The target was the putative Se/S carrier protein-like domain-containing protein from Halanaerobiales.

Target sequence: MEEKQKYNLIIFNSTHQALAAEDLLLAANCKFNLVPILPEISADCGLAIRFQIEQTEILNLLKQAKIEMAGYYKVVKSGINKNITQLEI

Starting nanobody, numbered sequentially along the chain: QVQLVESGGGLVQAGGSLRLSCAASGSLFSAFNLGWYRQAPGKERELVAAIDSGGSTNYADSVKGRFTISRDNAKNTVYLQMNSLKPEDTAVYYCNFILNWRRGGLLGKVEYWGKGTPVTVSS

This is the structural model for those sequences.
């Protein structure tokens, strides 16, 4: 039985917003990755912030900084399978 | 949701002491600059004391030598020790958490405020 990986993704309307989010999270010493948007979410090339599901403060920080977000997702990965659930911002 | 909870306010005689505490939820506390502000009735909110993420402190002239700000990053708490209290220290005291960051070429700020704790110093 393969171990499941769980993580959150936040996607943005523009590269500028994604880079602003990165700058904010670096300033706050948050643990995260800047990654491409999953093809399952959008056919367009773009950037997303990936972080652990326990880090609930990241969404709140982005909201407080008034960084517009295009989507918020939970990803559960088991082997090659991904289950993507859209969450409410 | 980040919430700031102040405690330690109340009524005290002139010359007395109070210790205010402000606790935050979450793991981001150590990156923030922290401060205490106060607002007396009919007056503008003013800075009382600040402590940055590196531990450097700054005080209003009116409280210097009497008040001490400190932070405990393990407890996500900022303190204000208030000694030699005067009637003019009567105010609602607010804690404030600020994160400064660069948003492209512009300076950005994330800011949280507590709801305030009243302090009354009687003569």
């Amino acid at each position: 039985m393969e171990e499941k990986q769980k993580y959150n993704l936040i996607i943005f309307n523009s590269t500028h917003q994604a880079l602003a989010a990165e700058d904010l999270l670096l300033a706050a010493n948050c643990k995260f990755n800047l990654v491409p948007i999953l093809p399952e979410i959008s056919a367009d090339c773009g950037l997303a912030i990936r972080f652990q599901i326990e880090q609930t403060e990241i969404l709140n920080l982005l909201k407080q900084a008034k960084i517009e977000m295009a989507g918020y997702y939970k990803v559960v990965k088991s082997g090659i399978n991904k289950n993507i659930t859209q969450l409410e911002i | 949701q980040v919430q700031l909870v102040e405690s330690g306010g109340g009524l005290v005689q002139a010359g007395g002491s109070l210790r205010l505490s402000c606790a935050a939820s979450g793991s981001l506390f150590s990156a923030f600059n922290l401060g205490w502000y106060r607002q007396a009735p009919g007056k503008e909110r003013e800075l009382v004391a600040a402590i940055d993420s590196g531990g450097s402190t700054n005080y209003a002239d009116s409280v210097k030598g009497r008040f001490t700000i400190s932070r405990d990053n393990a407890k996500n708490t900022v303190y204000l020790q208030m000694n030699s209290l005067k009637p003019e220290d009567t105010a609602v005291y607010y804690c404030n958490f600020i994160l400064n960051w660069r948003r492209g070429g512009l300076l950005g700020k994330v800011e949280y405020w507590g709801k305030g704790t009243p302090v009354t110093v009687s003569s």

All structures and binding effects described here were computed, and experiments would be needed to confirm them.

## Candidate 1

Changing the binder's phenylalanine 32 to valine in CDR1 and glutamate 111 to alanine in CDR3 gave a large predicted loss. No reliable complex emerged, and the starting nanobody remained the working design. Phe32 had made no consistent target contact, while Glu111 had bonded to the target's Gln64 through its backbone, which alanine also has. The contacts therefore left the loss unexplained.

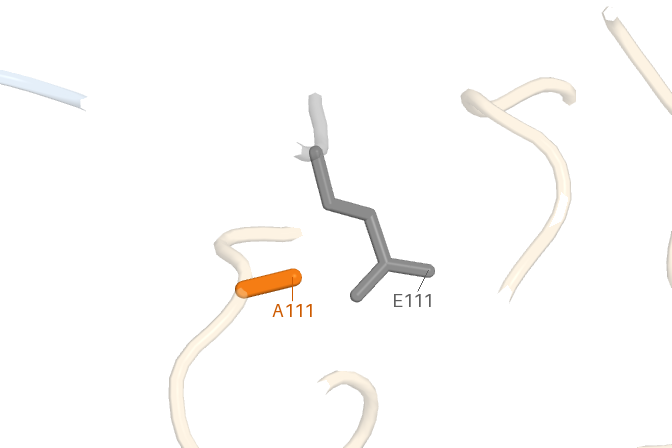
Glutamate 111 to alanine, overlaid on the earlier pose, with the old side chain gray, the new one orange and no target residue (blue in close-ups) near enough to draw. Dashes in these pictures mark polar contacts in a single prediction; the text goes by what most predictions agree on, which may be fewer bonds.

## Candidate 2

A predicted gain followed from alanine 31 to asparagine and tryptophan 101 to phenylalanine, and both were carried forward. Ala31 had rested on the target's Ala28, whereas the asparagine hydrogen-bonded to the backbone of target Ala27. The smaller ring at 101 kept the target's Asp23, Leu24 and Ile67, trading Ala20 for Ala65. Binder Ser27 also gained a backbone hydrogen bond to target Glu57, and binder Arg103 bonded to the backbone of target Lys66. Phenylalanine may have let CDR3 settle better, though neither substitution was tested alone.

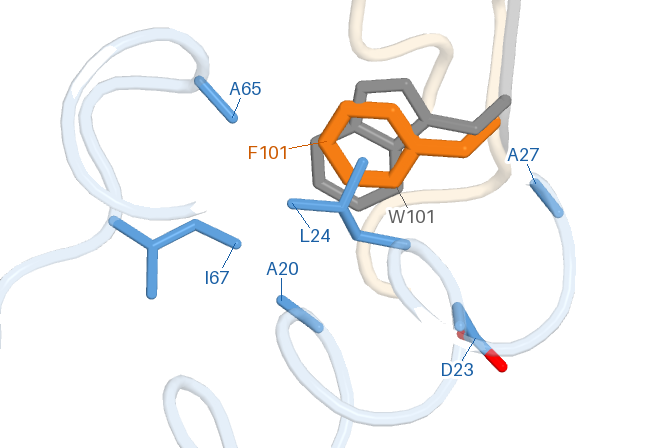
Tryptophan 101 to phenylalanine among target Ala20, Asp23, Leu24, Ala27, Ala65 and Ile67.

## Candidate 3

Asparagine 31 to methionine, arginine 102 to tyrosine and valine 110 to asparagine produced a large predicted loss and were dropped. The binding pose became uncertain. Methionine could not reproduce the side-chain hydrogen bond to target Ala27, and Arg102 had only grazed target Ala20 and Asp23. Val110 had nestled against the target's Leu61, Gln64 and Ala65, a largely nonpolar spot that probably suited a polar amide poorly.

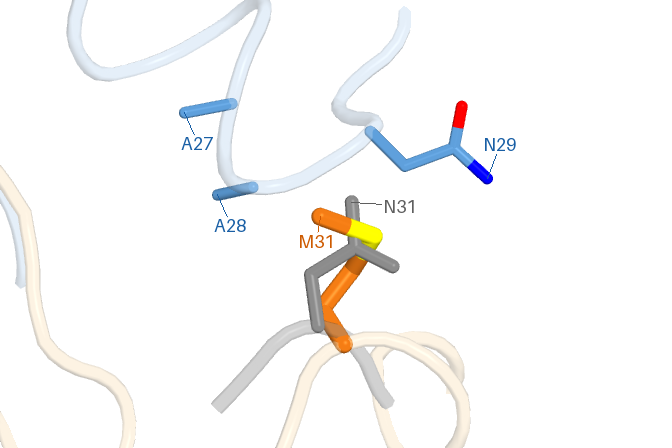
Asparagine 31 to methionine beside target Ala27, Ala28 and Asn29.

## Candidate 4

This candidate combined glycine 26 to aspartate, serine 27 to glycine, leucine 28 to valine and tyrosine 112 to histidine, for a large predicted loss. No dependable pose was found, and none was kept. The CDR1 residues had all faced target Glu57: Gly26 brushed it, Ser27 hydrogen-bonded to it, and Leu28 lay against it and Cys30. Adding a like charge while removing the serine hydroxyl plausibly hurt. Tyr112 had rested on target Gln64.

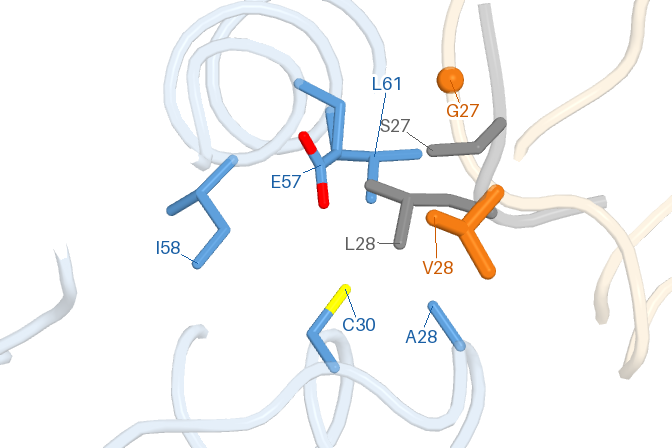
Leucine 28 to valine and serine 27 to glycine near target Cys30, Glu57 and Leu61.

## Candidate 5

With leucine 28 to histidine, arginine 102 to lysine and arginine 103 to isoleucine, the result was a large predicted loss, so the working design stood. His28 kept leucine's contacts and added a hydrogen bond to target Glu57, but Ser27 lost its bonds there. Lys102 only skimmed target Asp23. Arg103 had bonded to the backbone of target Ala65 and Lys66; isoleucine, with no side-chain donor, lay on Ala20 instead, and Phe101 lost target Ile67. The new bond apparently could not offset these losses.

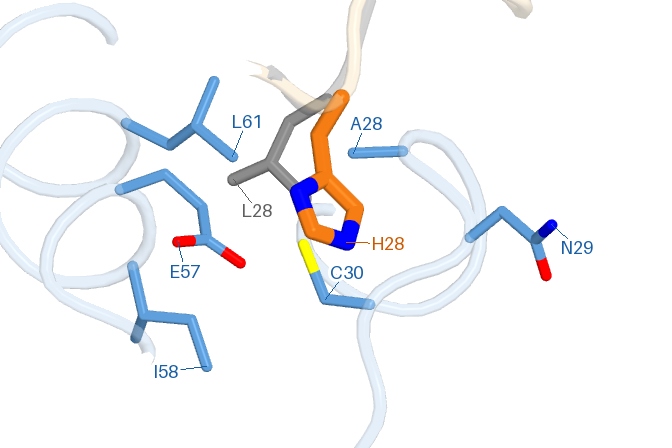
Leucine 28 to histidine near target Cys30, Glu57 and Leu61.

## Candidate 6

Asparagine 31 to alanine, aspartate 52 to threonine and leucine 106 to glycine brought a predicted gain and entered the working design. Ala31 returned to the target's Ala28, giving up the hydrogen bond to Ala27, which was evidently dispensable. Positions 52, in CDR2, and 106, in CDR3, had no lasting target contact before or after. Binder Arg102 formed a salt bridge with target Asp23, while Ser27 lost its backbone bond to Glu57 and Leu28 left Cys30. Glycine may have helped CDR3 adjust, but its effect was not isolated.

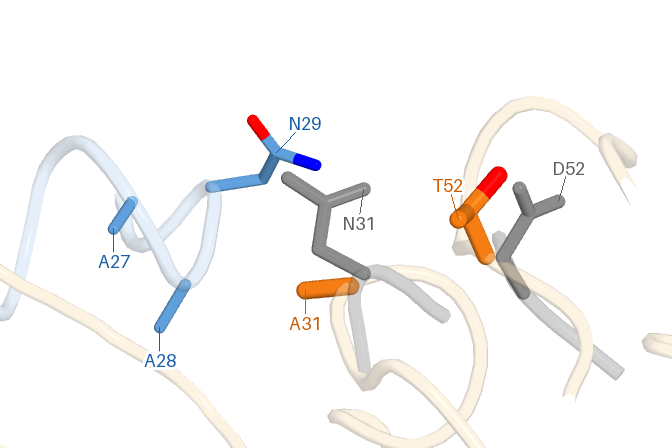
Asparagine 31 to alanine and aspartate 52 to threonine, with target Ala27, Ala28 and Asn29.

## Candidate 7

A large predicted loss came with phenylalanine 101 to valine and arginine 103 to tryptophan, and both were discarded. The complex could not be modelled with confidence. Phe101 had covered the target's Leu24, Ala65 and Ile67, a hydrophobic patch that valine was probably too short to fill. Arg103 had lain along Ile67 and bonded to the backbone of Ala65 and Lys66, an arrangement a rigid indole was unlikely to copy.

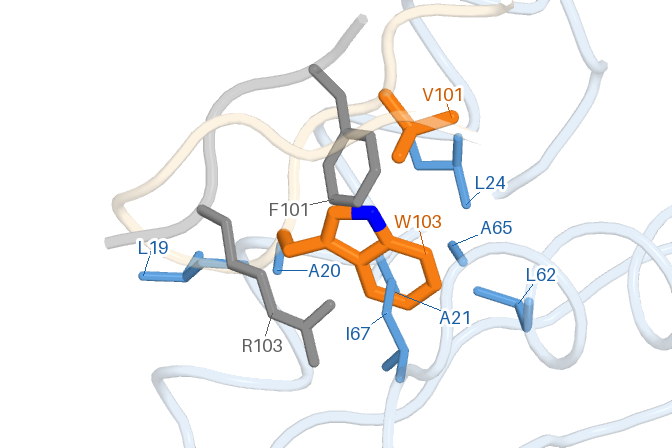
Arginine 103 to tryptophan and phenylalanine 101 to valine, overlaid on the earlier pose near target Ala20, Leu24, Ala65 and Ile67.

## Candidate 8

Leucine 99 to phenylalanine, glycine 104 to threonine and valine 110 to proline led to a large predicted loss and went no further. No convincing pose remained. Leu99 had fitted against the target's helical Ala27 and Ala28, perhaps too closely to admit a ring. Gly104 had just reached target His16. Proline could have distorted the backbone that held Val110 against target Leu61, Gln64 and Ala65.

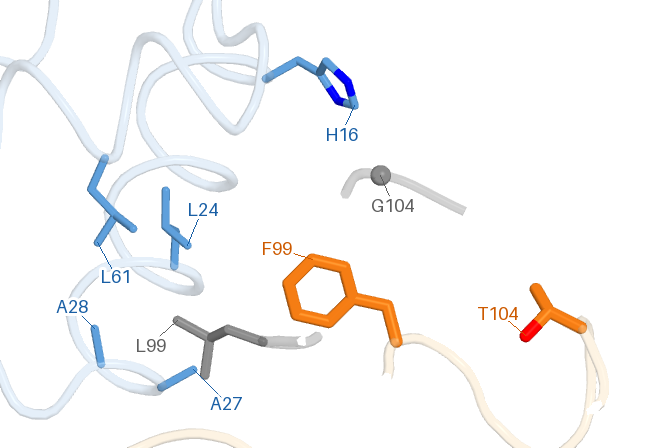
Leucine 99 to phenylalanine and glycine 104 to threonine, overlaid on the earlier pose near target His16, Leu24, Ala27 and Ala28.

## Candidate 9

Serine 56 to isoleucine with asparagine 100 to arginine left predicted binding essentially unchanged, and neither was adopted. Position 56 in CDR2 stayed clear of the target, and Arg100 only grazed target Ala27, as asparagine had. The salt bridge between binder Arg102 and target Asp23 disappeared without evident cost, suggesting that it was not essential.

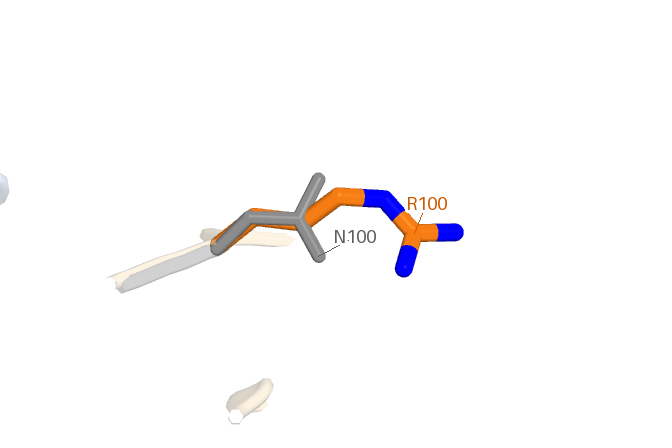
Asparagine 100 to arginine, with no target residue close enough to draw.

## Candidate 10

Pairing asparagine 100 to arginine with lysine 109 to alanine made no appreciable predicted difference, so the working design was retained. Arg100 again brushed target Ala27, while Ala109 gave up lysine's faint contact with target Ala65. Both side chains seemed peripheral to the interface.

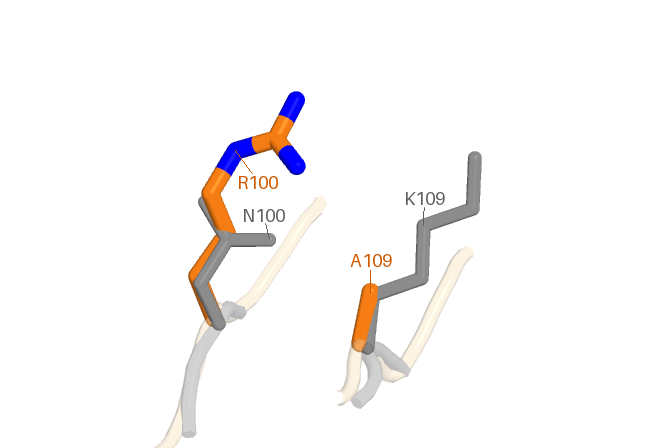
Asparagine 100 to arginine and lysine 109 to alanine, with no target residue in drawing range.

## Candidate 11

Phenylalanine 101 to leucine, arginine 102 to tyrosine, glycine 104 to tyrosine and glutamate 111 to valine together caused a large predicted loss and were set aside. The pose was no longer reliable. Leucine offered less surface than the ring had to target Leu24, Ala65 and Ile67, and Tyr102 could not form a salt bridge with Asp23. Added bulk near target His16, or disturbance of the backbone bond from position 111 to Gln64, may also have contributed.

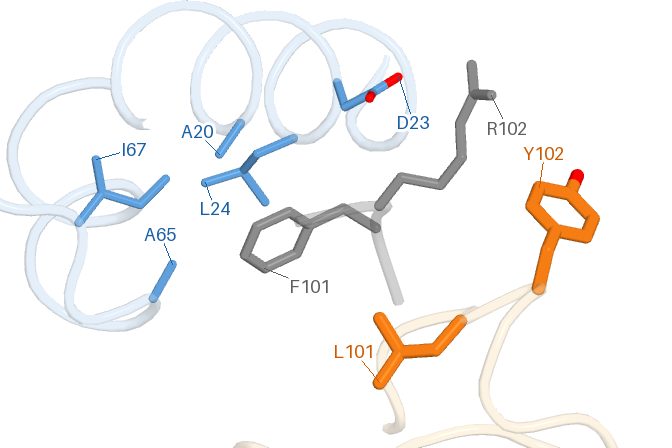
Phenylalanine 101 to leucine and arginine 102 to tyrosine, overlaid on the earlier pose beside target Asp23, Leu24, Ala65 and Ile67.

## Candidate 12

Glycine 104 to valine and tyrosine 112 to histidine resulted in a large predicted loss, and neither was retained. No trustworthy complex formed in the model. Gly104 had hardly touched target His16, so any value it had probably lay in its small size or backbone freedom. Histidine offered a smaller ring to target Gln64 than Tyr112 had. Either change could have been responsible.

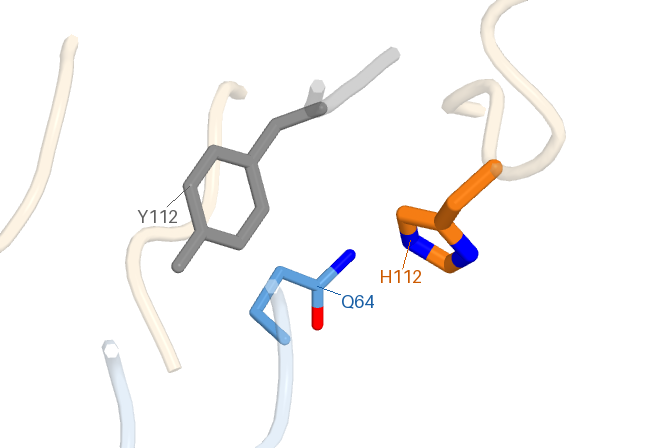
Tyrosine 112 to histidine, overlaid on the earlier pose beside target Gln64.

## Candidate 13

For serine 27 to asparagine, phenylalanine 32 to arginine, leucine 99 to alanine and tyrosine 112 to histidine, the outcome was a large predicted loss. The pose was uncertain, and the set was dropped. Ser27 and Phe32 had only skimmed target Glu57 and Leu61, respectively. Alanine at 99 likely left a gap over target Ala27 and Ala28, while the tyrosine resting on Gln64 was again removed.

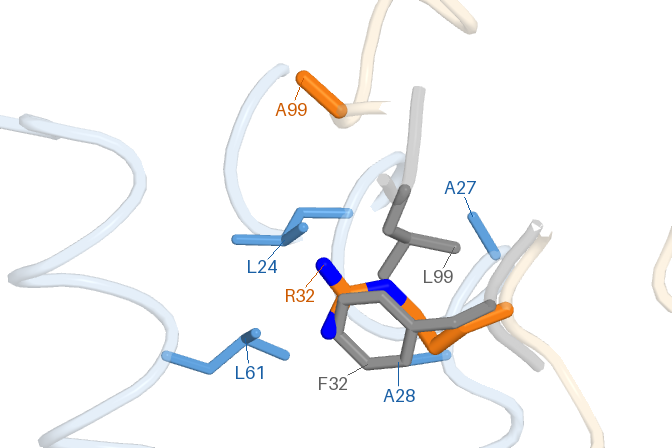
Leucine 99 to alanine and phenylalanine 32 to arginine, overlaid on the earlier pose near target Leu24, Ala27, Ala28 and Leu61.

## Candidate 14

Asparagine 100 to leucine, arginine 103 to leucine and tyrosine 112 to glutamine gave a large predicted loss, leaving the working design in place. Leu100 still only brushed target Ala27. Leu103 lost arginine's hold on target Ala65, Lys66 and Ile67, merely skimming His16 and Ala20. Gln112 made no consistent contact, and neighbouring Glu111 lost its backbone bond to target Gln64. CDR3 thus appeared to loosen at both ends of the target's stretch from Gln64 to Ile67.

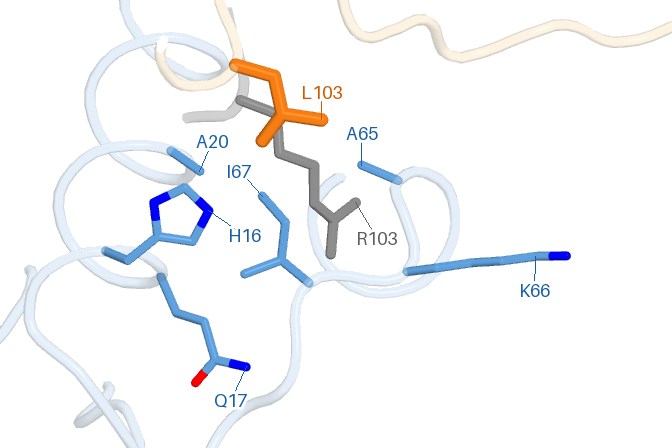
Arginine 103 to leucine near target His16, Ala20, Ala65, Lys66 and Ile67.

## Candidate 15

A large predicted loss accompanied glycine 104 to arginine and tyrosine 112 to threonine, and both were rejected. The binder could not be placed reliably. Arginine put a long, charged side chain where glycine had passed close to target His16, and threonine probably lacked the reach of Tyr112 toward Gln64. As in candidate 12, the two positions could not be judged separately.

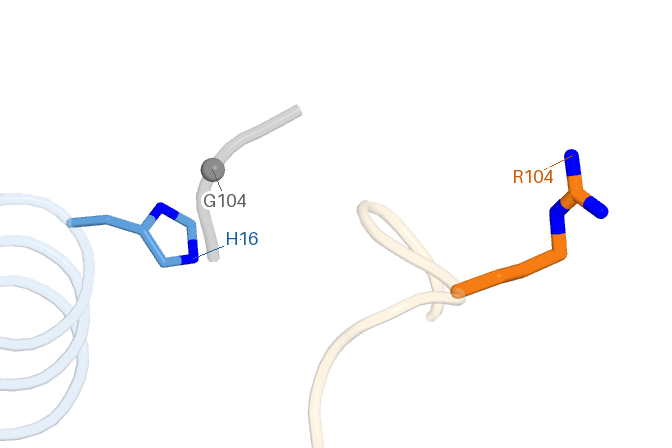
Glycine 104 to arginine, overlaid on the earlier pose near target His16.

## Candidate 16

Serine 27 to aspartate, leucine 28 to proline, phenylalanine 101 to tyrosine and arginine 103 to isoleucine yielded a large predicted loss and were not kept. Asp27 pressed against the like-charged target Glu57. Pro28 kept Glu57 but lost target Leu61, which Val110 also left, although Phe32 gained it. Tyr101 held target Leu24 but exchanged Ala65 and Ile67 for Asp23 and Ala27, perhaps because its hydroxyl suited the nonpolar patch poorly. Ile103 gave up the backbone bonds and lay on target Ala20, and Arg102 lost Asp23 altogether.

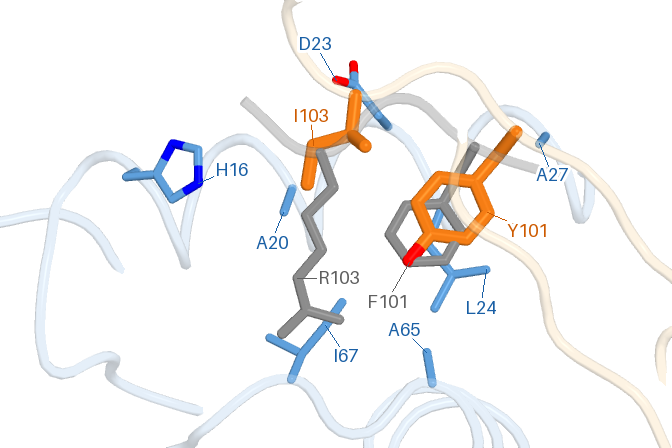
Phenylalanine 101 to tyrosine and arginine 103 to isoleucine among target Ala20, Asp23, Leu24, Ala27, Ala65 and Ile67.

## Candidate 17

Changing leucine 28 to alanine, arginine 103 to isoleucine and tyrosine 112 to isoleucine ended in a large predicted loss, and the working design stayed. No credible pose was obtained. Leu28 had covered target Glu57 and Leu61, Arg103 had bonded to the backbone of Ala65 and Lys66, and Tyr112 had lain on Gln64. The replacements probably weakened these separate footholds at once.

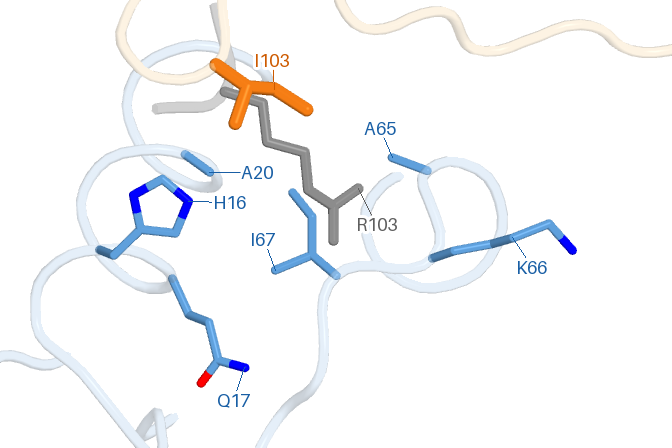
Arginine 103 to isoleucine near target His16, Ala20, Ala65, Lys66 and Ile67.

## Candidate 18

Leucine 28 to arginine, leucine 99 to phenylalanine, glutamate 111 to tryptophan and tyrosine 112 to serine amounted to a large predicted loss and were discarded. The pose was again unresolved. Arginine might have paired with target Glu57, but it replaced a good hydrophobic partner for Leu61. Phe99 risked crowding target Ala27 and Ala28, and both residues that had met Gln64 through backbone bonding or packing changed sharply in size.

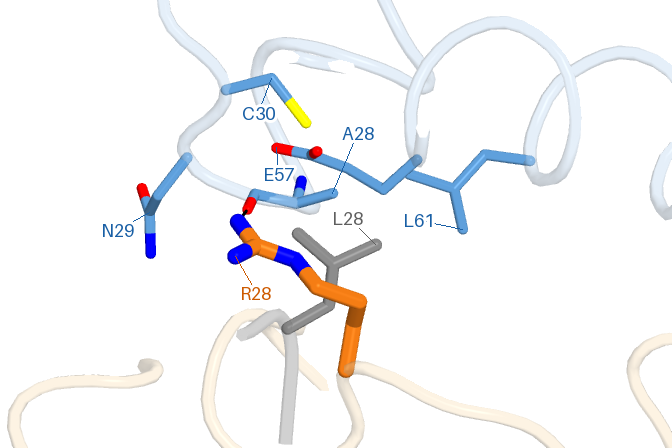
Leucine 28 to arginine near target Cys30, Glu57 and Leu61.

## Candidate 19

Isoleucine 98 to glutamate, asparagine 100 to arginine, glycine 105 to arginine and leucine 107 to isoleucine delivered a predicted gain, and all were carried forward. Positions 98, 105 and 107 had no regular target contact before or after, and position 100 still only grazed target Ala27. The contacts did not explain the gain. Arg100 had brought no benefit in candidates 9 and 10, so the other substitutions or their combination may have acted through the shape or charge of CDR3.

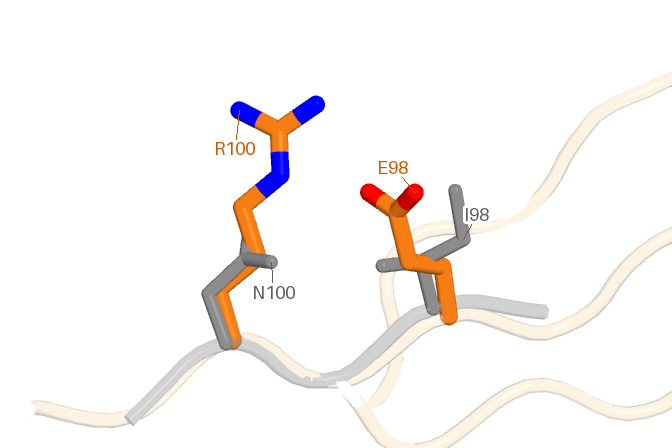
Asparagine 100 to arginine and isoleucine 98 to glutamate, with no target residue near enough to draw.

## What the predictions favored

Candidate 19 was the best design overall, with a confidently modelled interface and a large predicted gain over the start.

Final sequence: QVQLVESGGGLVQAGGSLRLSCAASGSLFSAFNLGWYRQAPGKERELVAAITSGGSTNYADSVKGRFTISRDNAKNTVYLQMNSLKPEDTAVYYCNFELRFRRGRGIGKVEYWGKGTPVTVSS

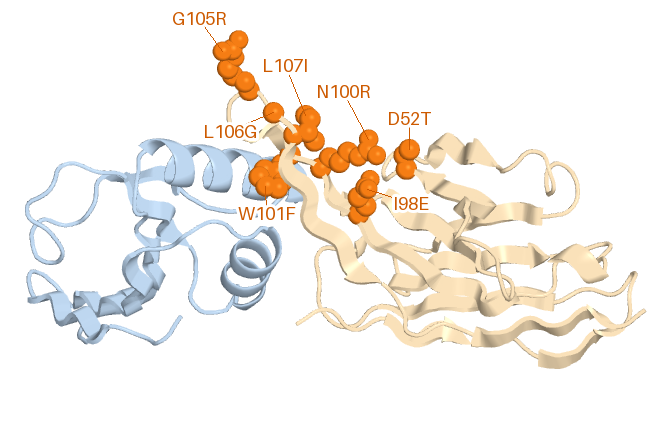
The whole final complex, with the target pale blue, the binder pale orange and the side chains that differ from the start as orange spheres.

The predictions favored a CDR3 that laid hydrophobic side chains on the target's helices. Phe101 covered target Ala20, Asp23, Leu24, Ala65 and Ile67, where an aromatic ring without a hydroxyl seemed to fit best. Medium-sized aliphatic residues suited the neighbouring surface: Leu99 on target Ala27 and Ala28, and Val110 on Leu61, Gln64 and Ala65. From CDR1, Leu28 met target Glu57 and Leu61, and the small Ala31 sufficed against Ala28.

Around this core, the models favored Arg103 donating hydrogen bonds to the backbone of target Ala65 and Lys66, and Tyr112 lying on Gln64 beside the backbone bond from Glu111. Arg102 complemented target Asp23, although its salt bridge appeared dispensable. Positions with little or no contact, such as 52, 98, 100 and 105 to 107, offered the most room for change.

Because substitutions always came in groups, the warnings rested on recurring patterns. The predictions argued against hydrophobic replacements for Arg103, smaller residues at 112, any side chain at Gly104, resizing Leu99, replacing Leu28 or Val110, aliphatic residues or tyrosine at 101, and acidic residues facing the target's Glu57.